Minibinder variants against a Sneathia polymorphic toxin type 50 domain-containing protein

Target sequence: MKYNDSKKYVDLKTKAKTTVHSGKQGKHILGHNNYQGGSYVFDTVDIQDLVNKYAENEELKFKPDGNWNKVEIIEIDEYIGMYINKNKIEIYETKRFSIHYSKIGIHIVPRKEN

Starting binder: QLVRIRDGGEIYRLRMSERSLFEFLAALERYLARRGDSSSPDDRELRELARVLRRVRVRIARERAQ

A model of the two together, with the target as the first chain:
């Protein structure tokens, strides 16, 4: 009997640390030492609360190597931060953010609106 | 509110509240102060953005005084 091999994607719930990583998130917080002028989340936003509410999307899976195979993009019904494009000539408040997973924690990045 | 600003041939498209603009500009200026006279391309770009936003701040102040 021949055994079929297949790549398996690991459920996000079982492999990712869901605590916000302060160093990675700090690149997207005004006034943080790691901030370098890009998109940022407003100081009124409870980032861990957002992650707790939205990070467990069942449609997202990690690859066997611990990375996932698609970007998780979330839109909510309130502005969460400022989107700044790479050449810094387009700047606007956004309701959209991406969730970035790693073995050492989560961070979010404001995203351009559709 | 959308603000279009022409400066040196560039058009800046800003849709942000006055509060967000002032908060961002303050944080940007603190970052740049820590960088000193760095000549990195990213820092030069941020100095130009700060210059543009200062002009917007002046424009807002003039409109409020009328």
């Amino acid at each position: 009997m021949k055994y079929n091999d297949s790549k398996k994607y690991v459920d996000l719930k079982t492999k990712a640390k869901t605590t916000v990583h302060s160093g990675k998130q700090g690149k997207h917080i005004l006034g943080h030492n790691n901030y370098q002028g890009g998109s940022y989340v407003f100081d009124t936003v409870d980032i861990q609360d957002l992650v707790n509410k939205y990070a467990e999307n069942e449609e997202l899976k990690f690859k066997p190597d611990g990375n996932w195979n698609k970007v998780e993009i979330i839109e909510i019904d309130e502005y969460i931060g400022m989107y700044i494009n790479k050449n810094k000539i387009e700047i606007y408040e956004t309701k959209r953010f991406s969730i970035h997973y790693s073995k050492i924690g989560i961070h979010i990045v404001p995203r351009k609106e559709n | 509110q959308l603000v279009r600003i022409r400066d040196g041939g560039e058009i800046y498209r800003l849709r942000m509240s006055e509060r967000s603009l002032f908060e961002f500009l303050a944080a940007l200026e603190r970052y740049l102060a820590r960088r000193g006279d760095s000549s990195s391309p990213d820092d030069r770009e941020l100095r130009e953005l700060a210059r543009v936003l200062r002009r917007v701040r002046v424009r807002i102040a003039r409109e409020r005084a009328q």

All structures here are computed, and every statement about binding is a prediction drawn from a modelled interface rather than a measurement.

1. Y12F+E45L+L46W ranks much lower than the starting design. Originally, binder Tyr12 rests against target Ile89, and in the binder's second helix Glu45 forms a salt bridge with target Lys88 while Leu46 lies against target Gly37 and Lys88. The variant cannot be placed reliably. Losing the charge pair or crowding the site with tryptophan could be responsible, but the swaps are not separated.

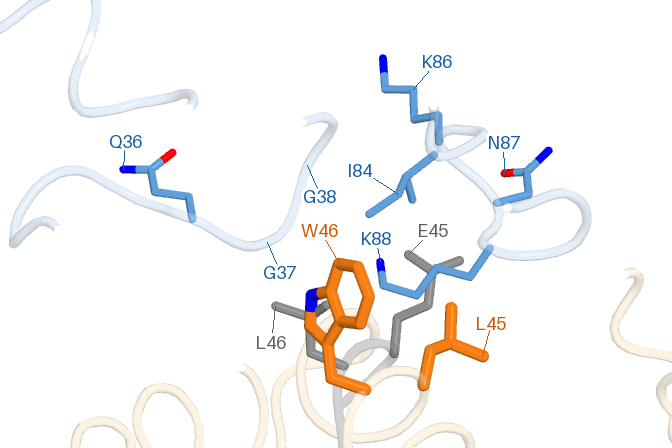
L46W and E45L near target Gly37 and Lys88, with old side chains in gray, new ones in orange and target residues in blue. In every panel, a dashed line is a polar contact in that particular model; a bond that most other predictions lack is treated as absent in the text.

2. With R34E, predicted binding is weaker. Arg34, in the binder's first helix, only grazes target His32, Asn33 and Tyr35, yet reversing its charge leaves the binding mode uncertain. Such light contacts do not explain the loss, and the starting design remains the running best.

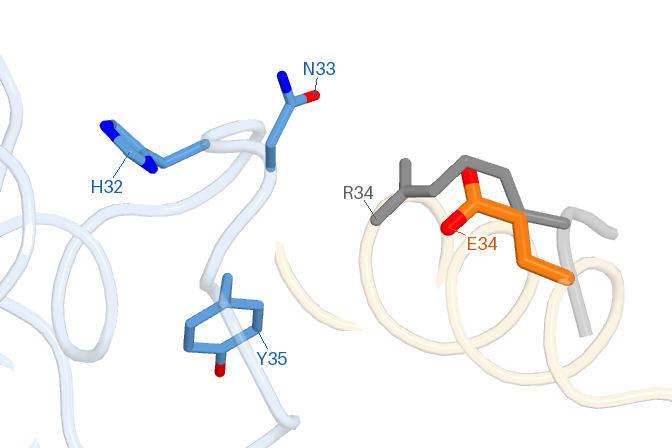
R34E beside target His32, Asn33 and Tyr35.

3. L14F raises predicted affinity sharply and becomes the running best. On the binder's second strand, leucine and phenylalanine both lie against target Ile91, and binder Met16 now also reaches target Glu93. Since position 14 keeps the same partner, the likely benefit is a better fit, with the broad ring covering more of the isoleucine's nonpolar surface.

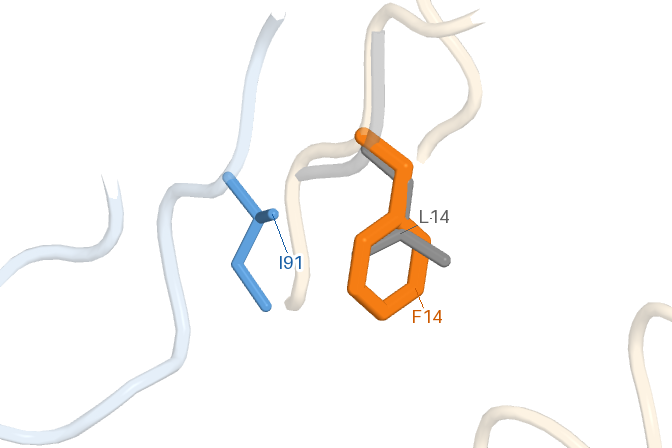
L14F next to target Ile91.

4. L49I ranks far below the running best. Leu49, in the binder's second helix, contacts target Ile91. Isoleucine keeps that contact and adds target Lys88, which also gains a salt bridge from binder Asp42. These additions do not account for the drop, though a side chain branched close to the backbone generally suits a helix less well than leucine.

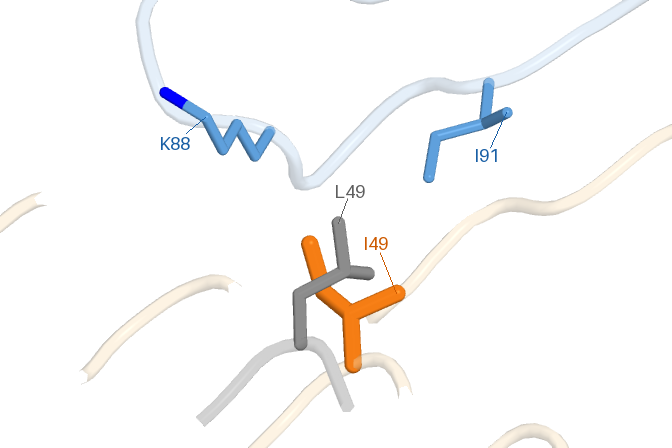
L49I with target Lys88 and Ile91.

5. Predicted affinity falls steeply with I11T. Ile11, on the binder's second strand, merely brushes target Ile89, and threonine makes no lasting contact. Farther along, binder Ser17 loses a hydrogen bond to target Glu93. The effect may be indirect, with isoleucine helping to hold the strand in position.

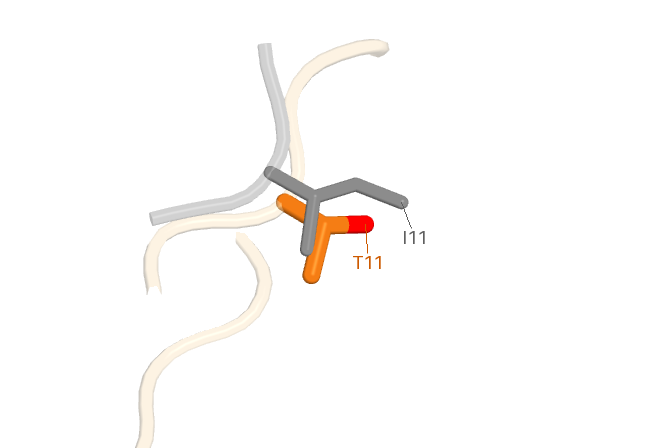
I11T, with no target residue close enough to be drawn.

6. F24Q makes predicted binding much weaker. Phe24 projects from the binder's first helix onto target Tyr40 and Ile84, and with glutamine the model finds no dependable arrangement of the complex. A polar amide is probably a poor substitute for a ring on this largely hydrophobic patch.

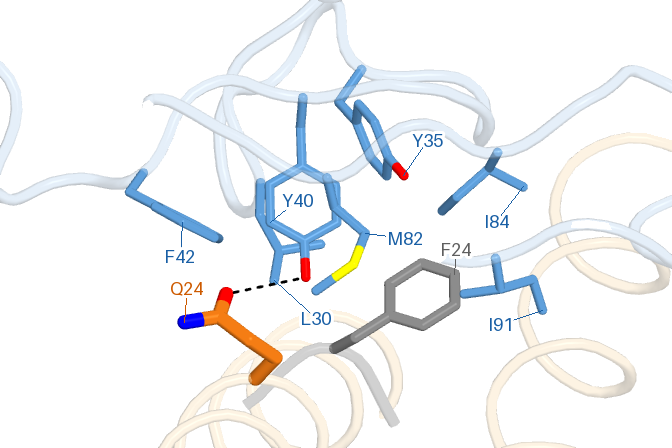
F24Q among target Leu30, Tyr35, Tyr40, Phe42, Met82, Ile84 and Ile91.

7. I11T+F24Q+A61L ranks much lower, and its placement on the target is uncertain. It gives up binder Ile11's light touch on target Ile89 and binder Phe24's contacts with target Tyr40 and Ile84. Each of those swaps is costly alone, so little can be learned about position 61, where the binder's alanine has no consistent partner on the target.

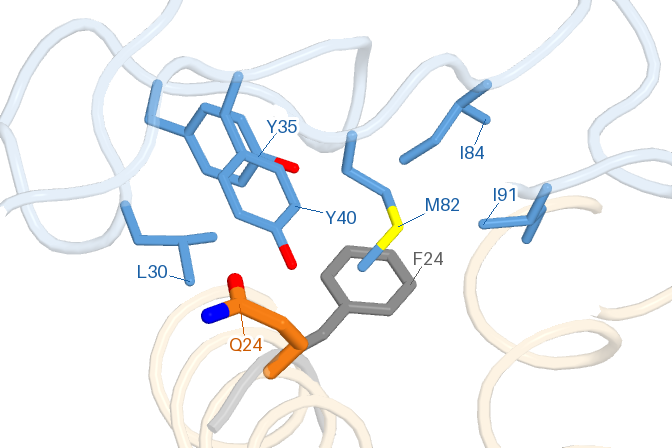
F24Q near target Tyr40, Met82 and Ile84, with the variant laid onto the earlier design's pose.

8. E45Q brings a large fall in predicted affinity. Binder Glu45 pairs with target Lys88, whereas glutamine forms a hydrogen bond to target Asn87 instead. The two side chains are almost the same size, which suggests that the negative charge is what matters opposite this lysine.

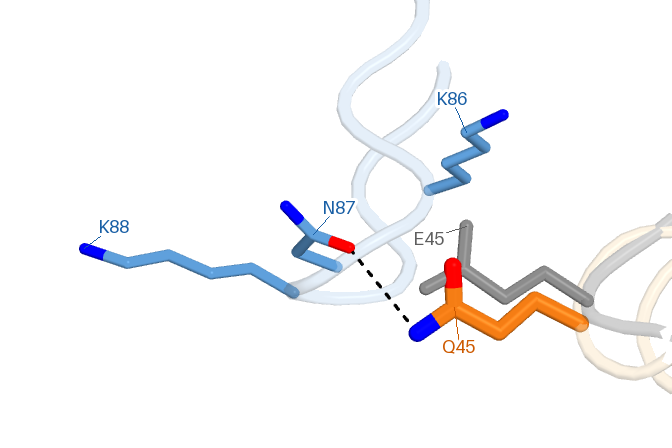
E45Q beside target Lys86, Asn87 and Lys88.

9. For Y12F+F14D+L46W, predicted binding is far weaker, and no trustworthy placement emerges. The replaced binder residues touch target Ile89 (Tyr12), Ile91 (Phe14), and Gly37 and Lys88 (Leu46). A charged aspartate against isoleucine is a plausible liability, but the other two swaps also appear in the low-ranking variant 1, so the cause stays open.

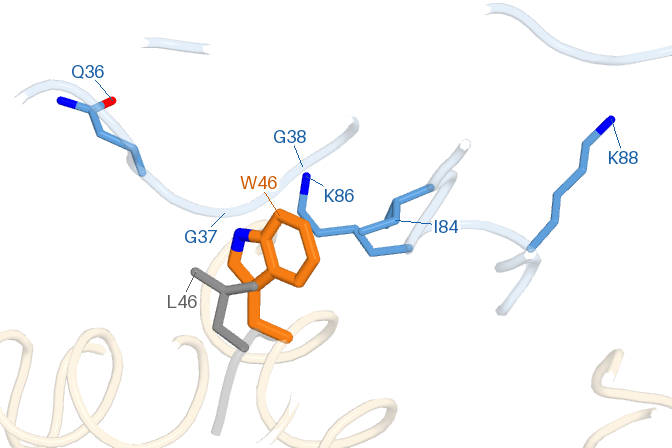
L46W near target Gln36, Gly37, Gly38 and Lys88.

10. S20T+D42S+A61L ranks lower than the running best, which still carries only L14F. In the binder's first helix, Thr20 keeps serine's hydrogen bond to target Glu93 and adds contacts with target Phe42 and Met82. Binder Ser42 skims target Gln36 and Lys88, where aspartate had no regular partner, and position 61 stays out of contact. Nothing in these changes clearly explains the decline.

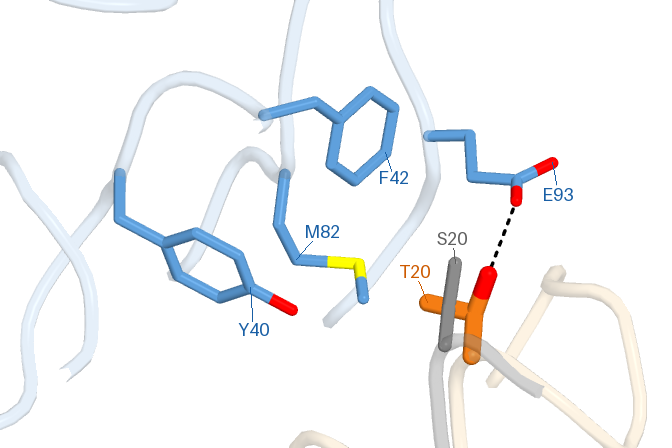
S20T with target Tyr40, Phe42, Met82 and Glu93.

11. Predicted affinity rises with S20T+Y31H+R59E, and all three swaps join L14F in the running best. Binder Thr20 retains the hydrogen bond to target Glu93 while nestling against that residue and target Phe42, as suits a side chain with both a hydroxyl and a methyl group. Binder His31 meets target Leu30 and Tyr35, where tyrosine met Gln36, and position 59 has no stable contact either way. Binder Phe24 gains target Met82 and binder Glu45 settles against target Lys88, although binder Ser17 loses a hydrogen bond to target Glu93. No single swap can take the credit, especially as S20T also appears in variant 10.

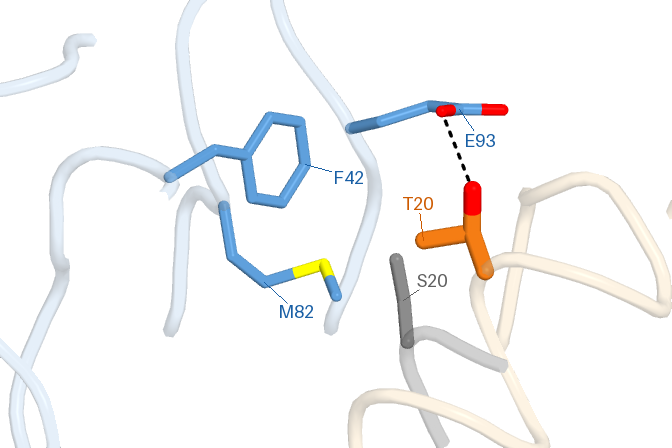
S20T with target Phe42, Met82 and Glu93.

12. F24Q+D42S+L49I ranks much lower than this updated running best. Binder Gln24 hydrogen-bonds to target Tyr40 and touches Phe42 and Met82, but gives up the ring's contacts with target Leu30 and Ile84. Binder Ser42 touches target Gln36 as aspartate does, and binder Ile49 lies against target Ile84 and Ile91. Binder Ala27 and Leu46 lose their partners. The result agrees with the earlier losses from F24Q and L49I individually.

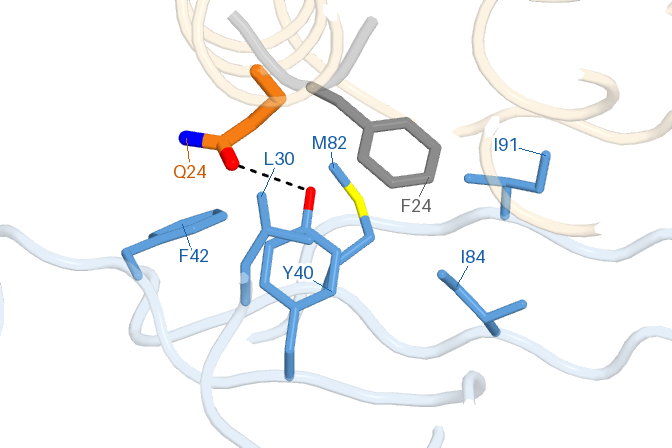
F24Q among target Leu30, Tyr40, Phe42, Met82, Ile84 and Ile91.

13. I11V+L28F+R34L sharply weakens predicted binding. Binder Val11 brushes target Ile89 much as isoleucine does, and binder Phe28 makes fuller contact with target Leu30 than leucine did. Binder Leu34, however, cannot reproduce arginine's hydrogen bond to the backbone of target Gly31. Binder His31 picks up such a bond, while binder Phe24 loses target Ile84. The added contacts apparently fail to compensate, though the swaps cannot be judged separately.

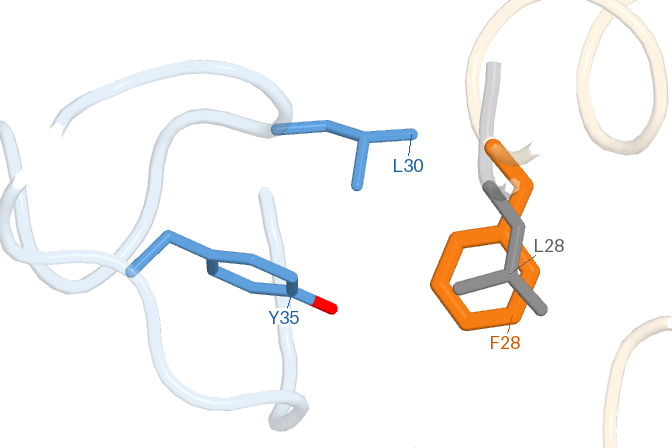
L28F beside target Leu30 and Tyr35.

14. With R34E+D42N+L46F, predicted affinity falls a long way. Binder Glu34 loses arginine's bond to target Gly31. Binder Asn42 goes beyond aspartate's simple contact with target Gln36, hydrogen-bonding to its backbone and to target Lys88, and binder Phe46 adds Gln36 to leucine's partners. Meanwhile, binder Phe24 loses target Met82. R34E is unfavorable alone and may contribute here too.

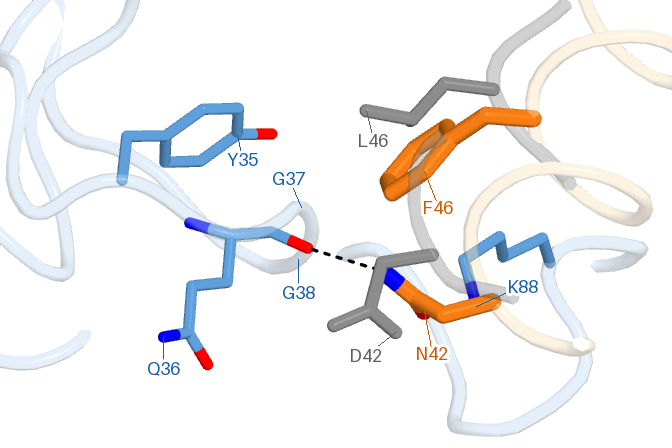
L46F and D42N near target Tyr35, Gln36, Gly37, Gly38 and Lys88.

15. R13V+T20Y+A27Y ranks far lower. Binder Val13 preserves the backbone hydrogen bonds to target Ile89 and Ile91, which do not require an arginine side chain. Binder Tyr20 adds target Met82 but loses threonine's hydrogen bond to Glu93, and binder Tyr27 spreads from target Leu30 onto Gly31 and Tyr35. Binder Phe24 loses target Met82, and binder Glu23 ends up near the like-charged target Asp43. The two bulky rings may be displacing the first helix.

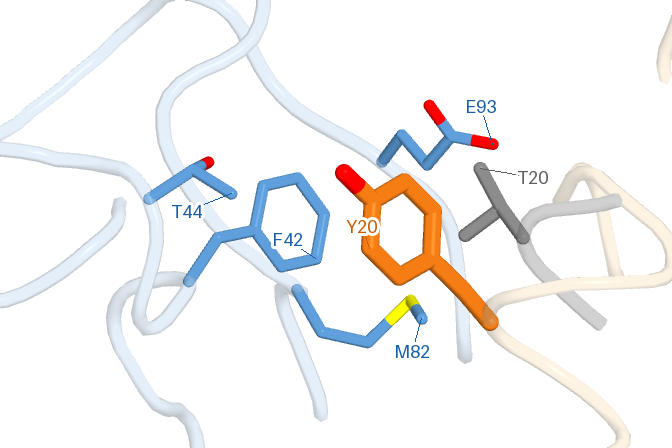
T20Y with target Phe42, Thr44, Met82 and Glu93.

16. Predicted binding is much weaker with L46E. Binder Leu46 fits against target Gly37 and Lys88, and glutamate leaves the complex without a reliable placement. Despite the lysine's positive charge, this spot seems to favor a nonpolar group, perhaps because glutamate is costly to strip of water.

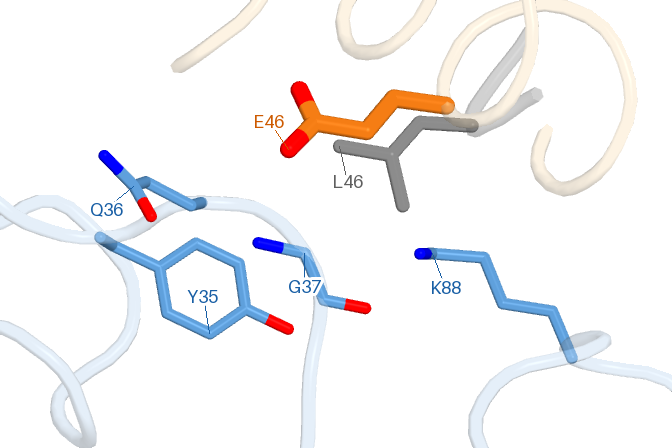
L46E near target Tyr35, Gln36, Gly37 and Lys88.

17. F24Q, now applied alone to the current running best, lowers predicted affinity, though less severely than in variant 6. Binder Gln24 hydrogen-bonds to target Tyr40 and contacts Phe42 and Met82, but loses target Leu30 and Ile84. Binder Ala27 also parts from target Leu30, and binder Leu46 shifts from target Gly37 to Tyr35. The hydrogen bond appears not to repay the lost hydrophobic coverage.

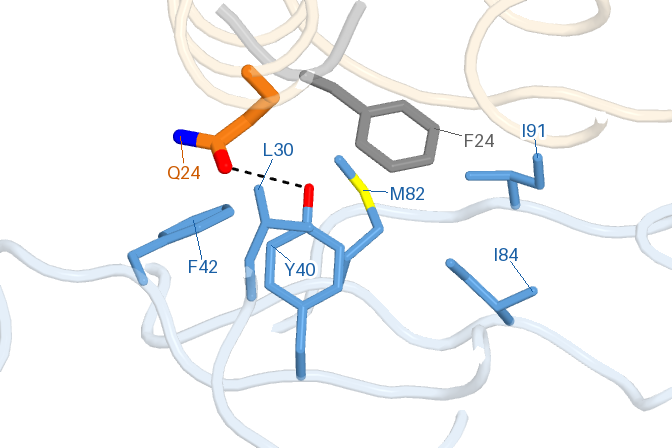
F24Q with target Leu30, Tyr40, Phe42, Met82, Ile84 and Ile91.

The best design overall is variant 11, carrying L14F+S20T+Y31H+R59E. It ranks far higher than the starting design, and its interface is modelled with confidence.

Final binder: QLVRIRDGGEIYRFRMSERTLFEFLAALERHLARRGDSSSPDDRELRELARVLRRVRVEIARERAQ

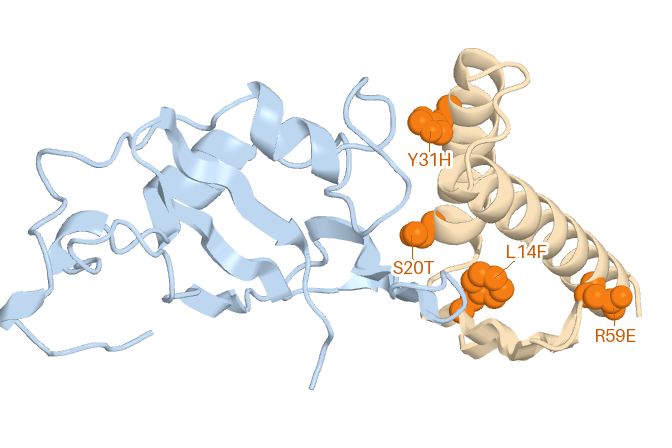
The whole final complex, with the target in pale blue, the binder in pale orange and the side chains that differ from the start as orange spheres.

Against this target, the predictions favor a binder strand whose backbone pairs with target Ile89, Ile91 and Glu93, here through Arg13 and Arg15. The clearest gain comes from an aromatic ring at binder position 14 against target Ile91. In the first helix, they favor phenylalanine at 24 over target Leu30, Tyr40, Met82 and Ile84, and arginine at 34, which reaches the backbone of target Gly31. A small hydroxyl side chain at 20 bonds to target Glu93, although Thr20, His31 and Glu59 are supported only as a set. In the second helix, target Lys88 is best served by a negative charge at binder position 45 and leucine at 46.

The predictions argue against glutamine at binder position 24 or 45, glutamate at 34 or 46, threonine at 11 and isoleucine at 49. Larger aromatics at 20, 27, 28 and 46 appear only in low-ranking combinations, so they are suspect but untested alone. Extra contacts are a poor guide by themselves, since several variants gain them and still rank lower.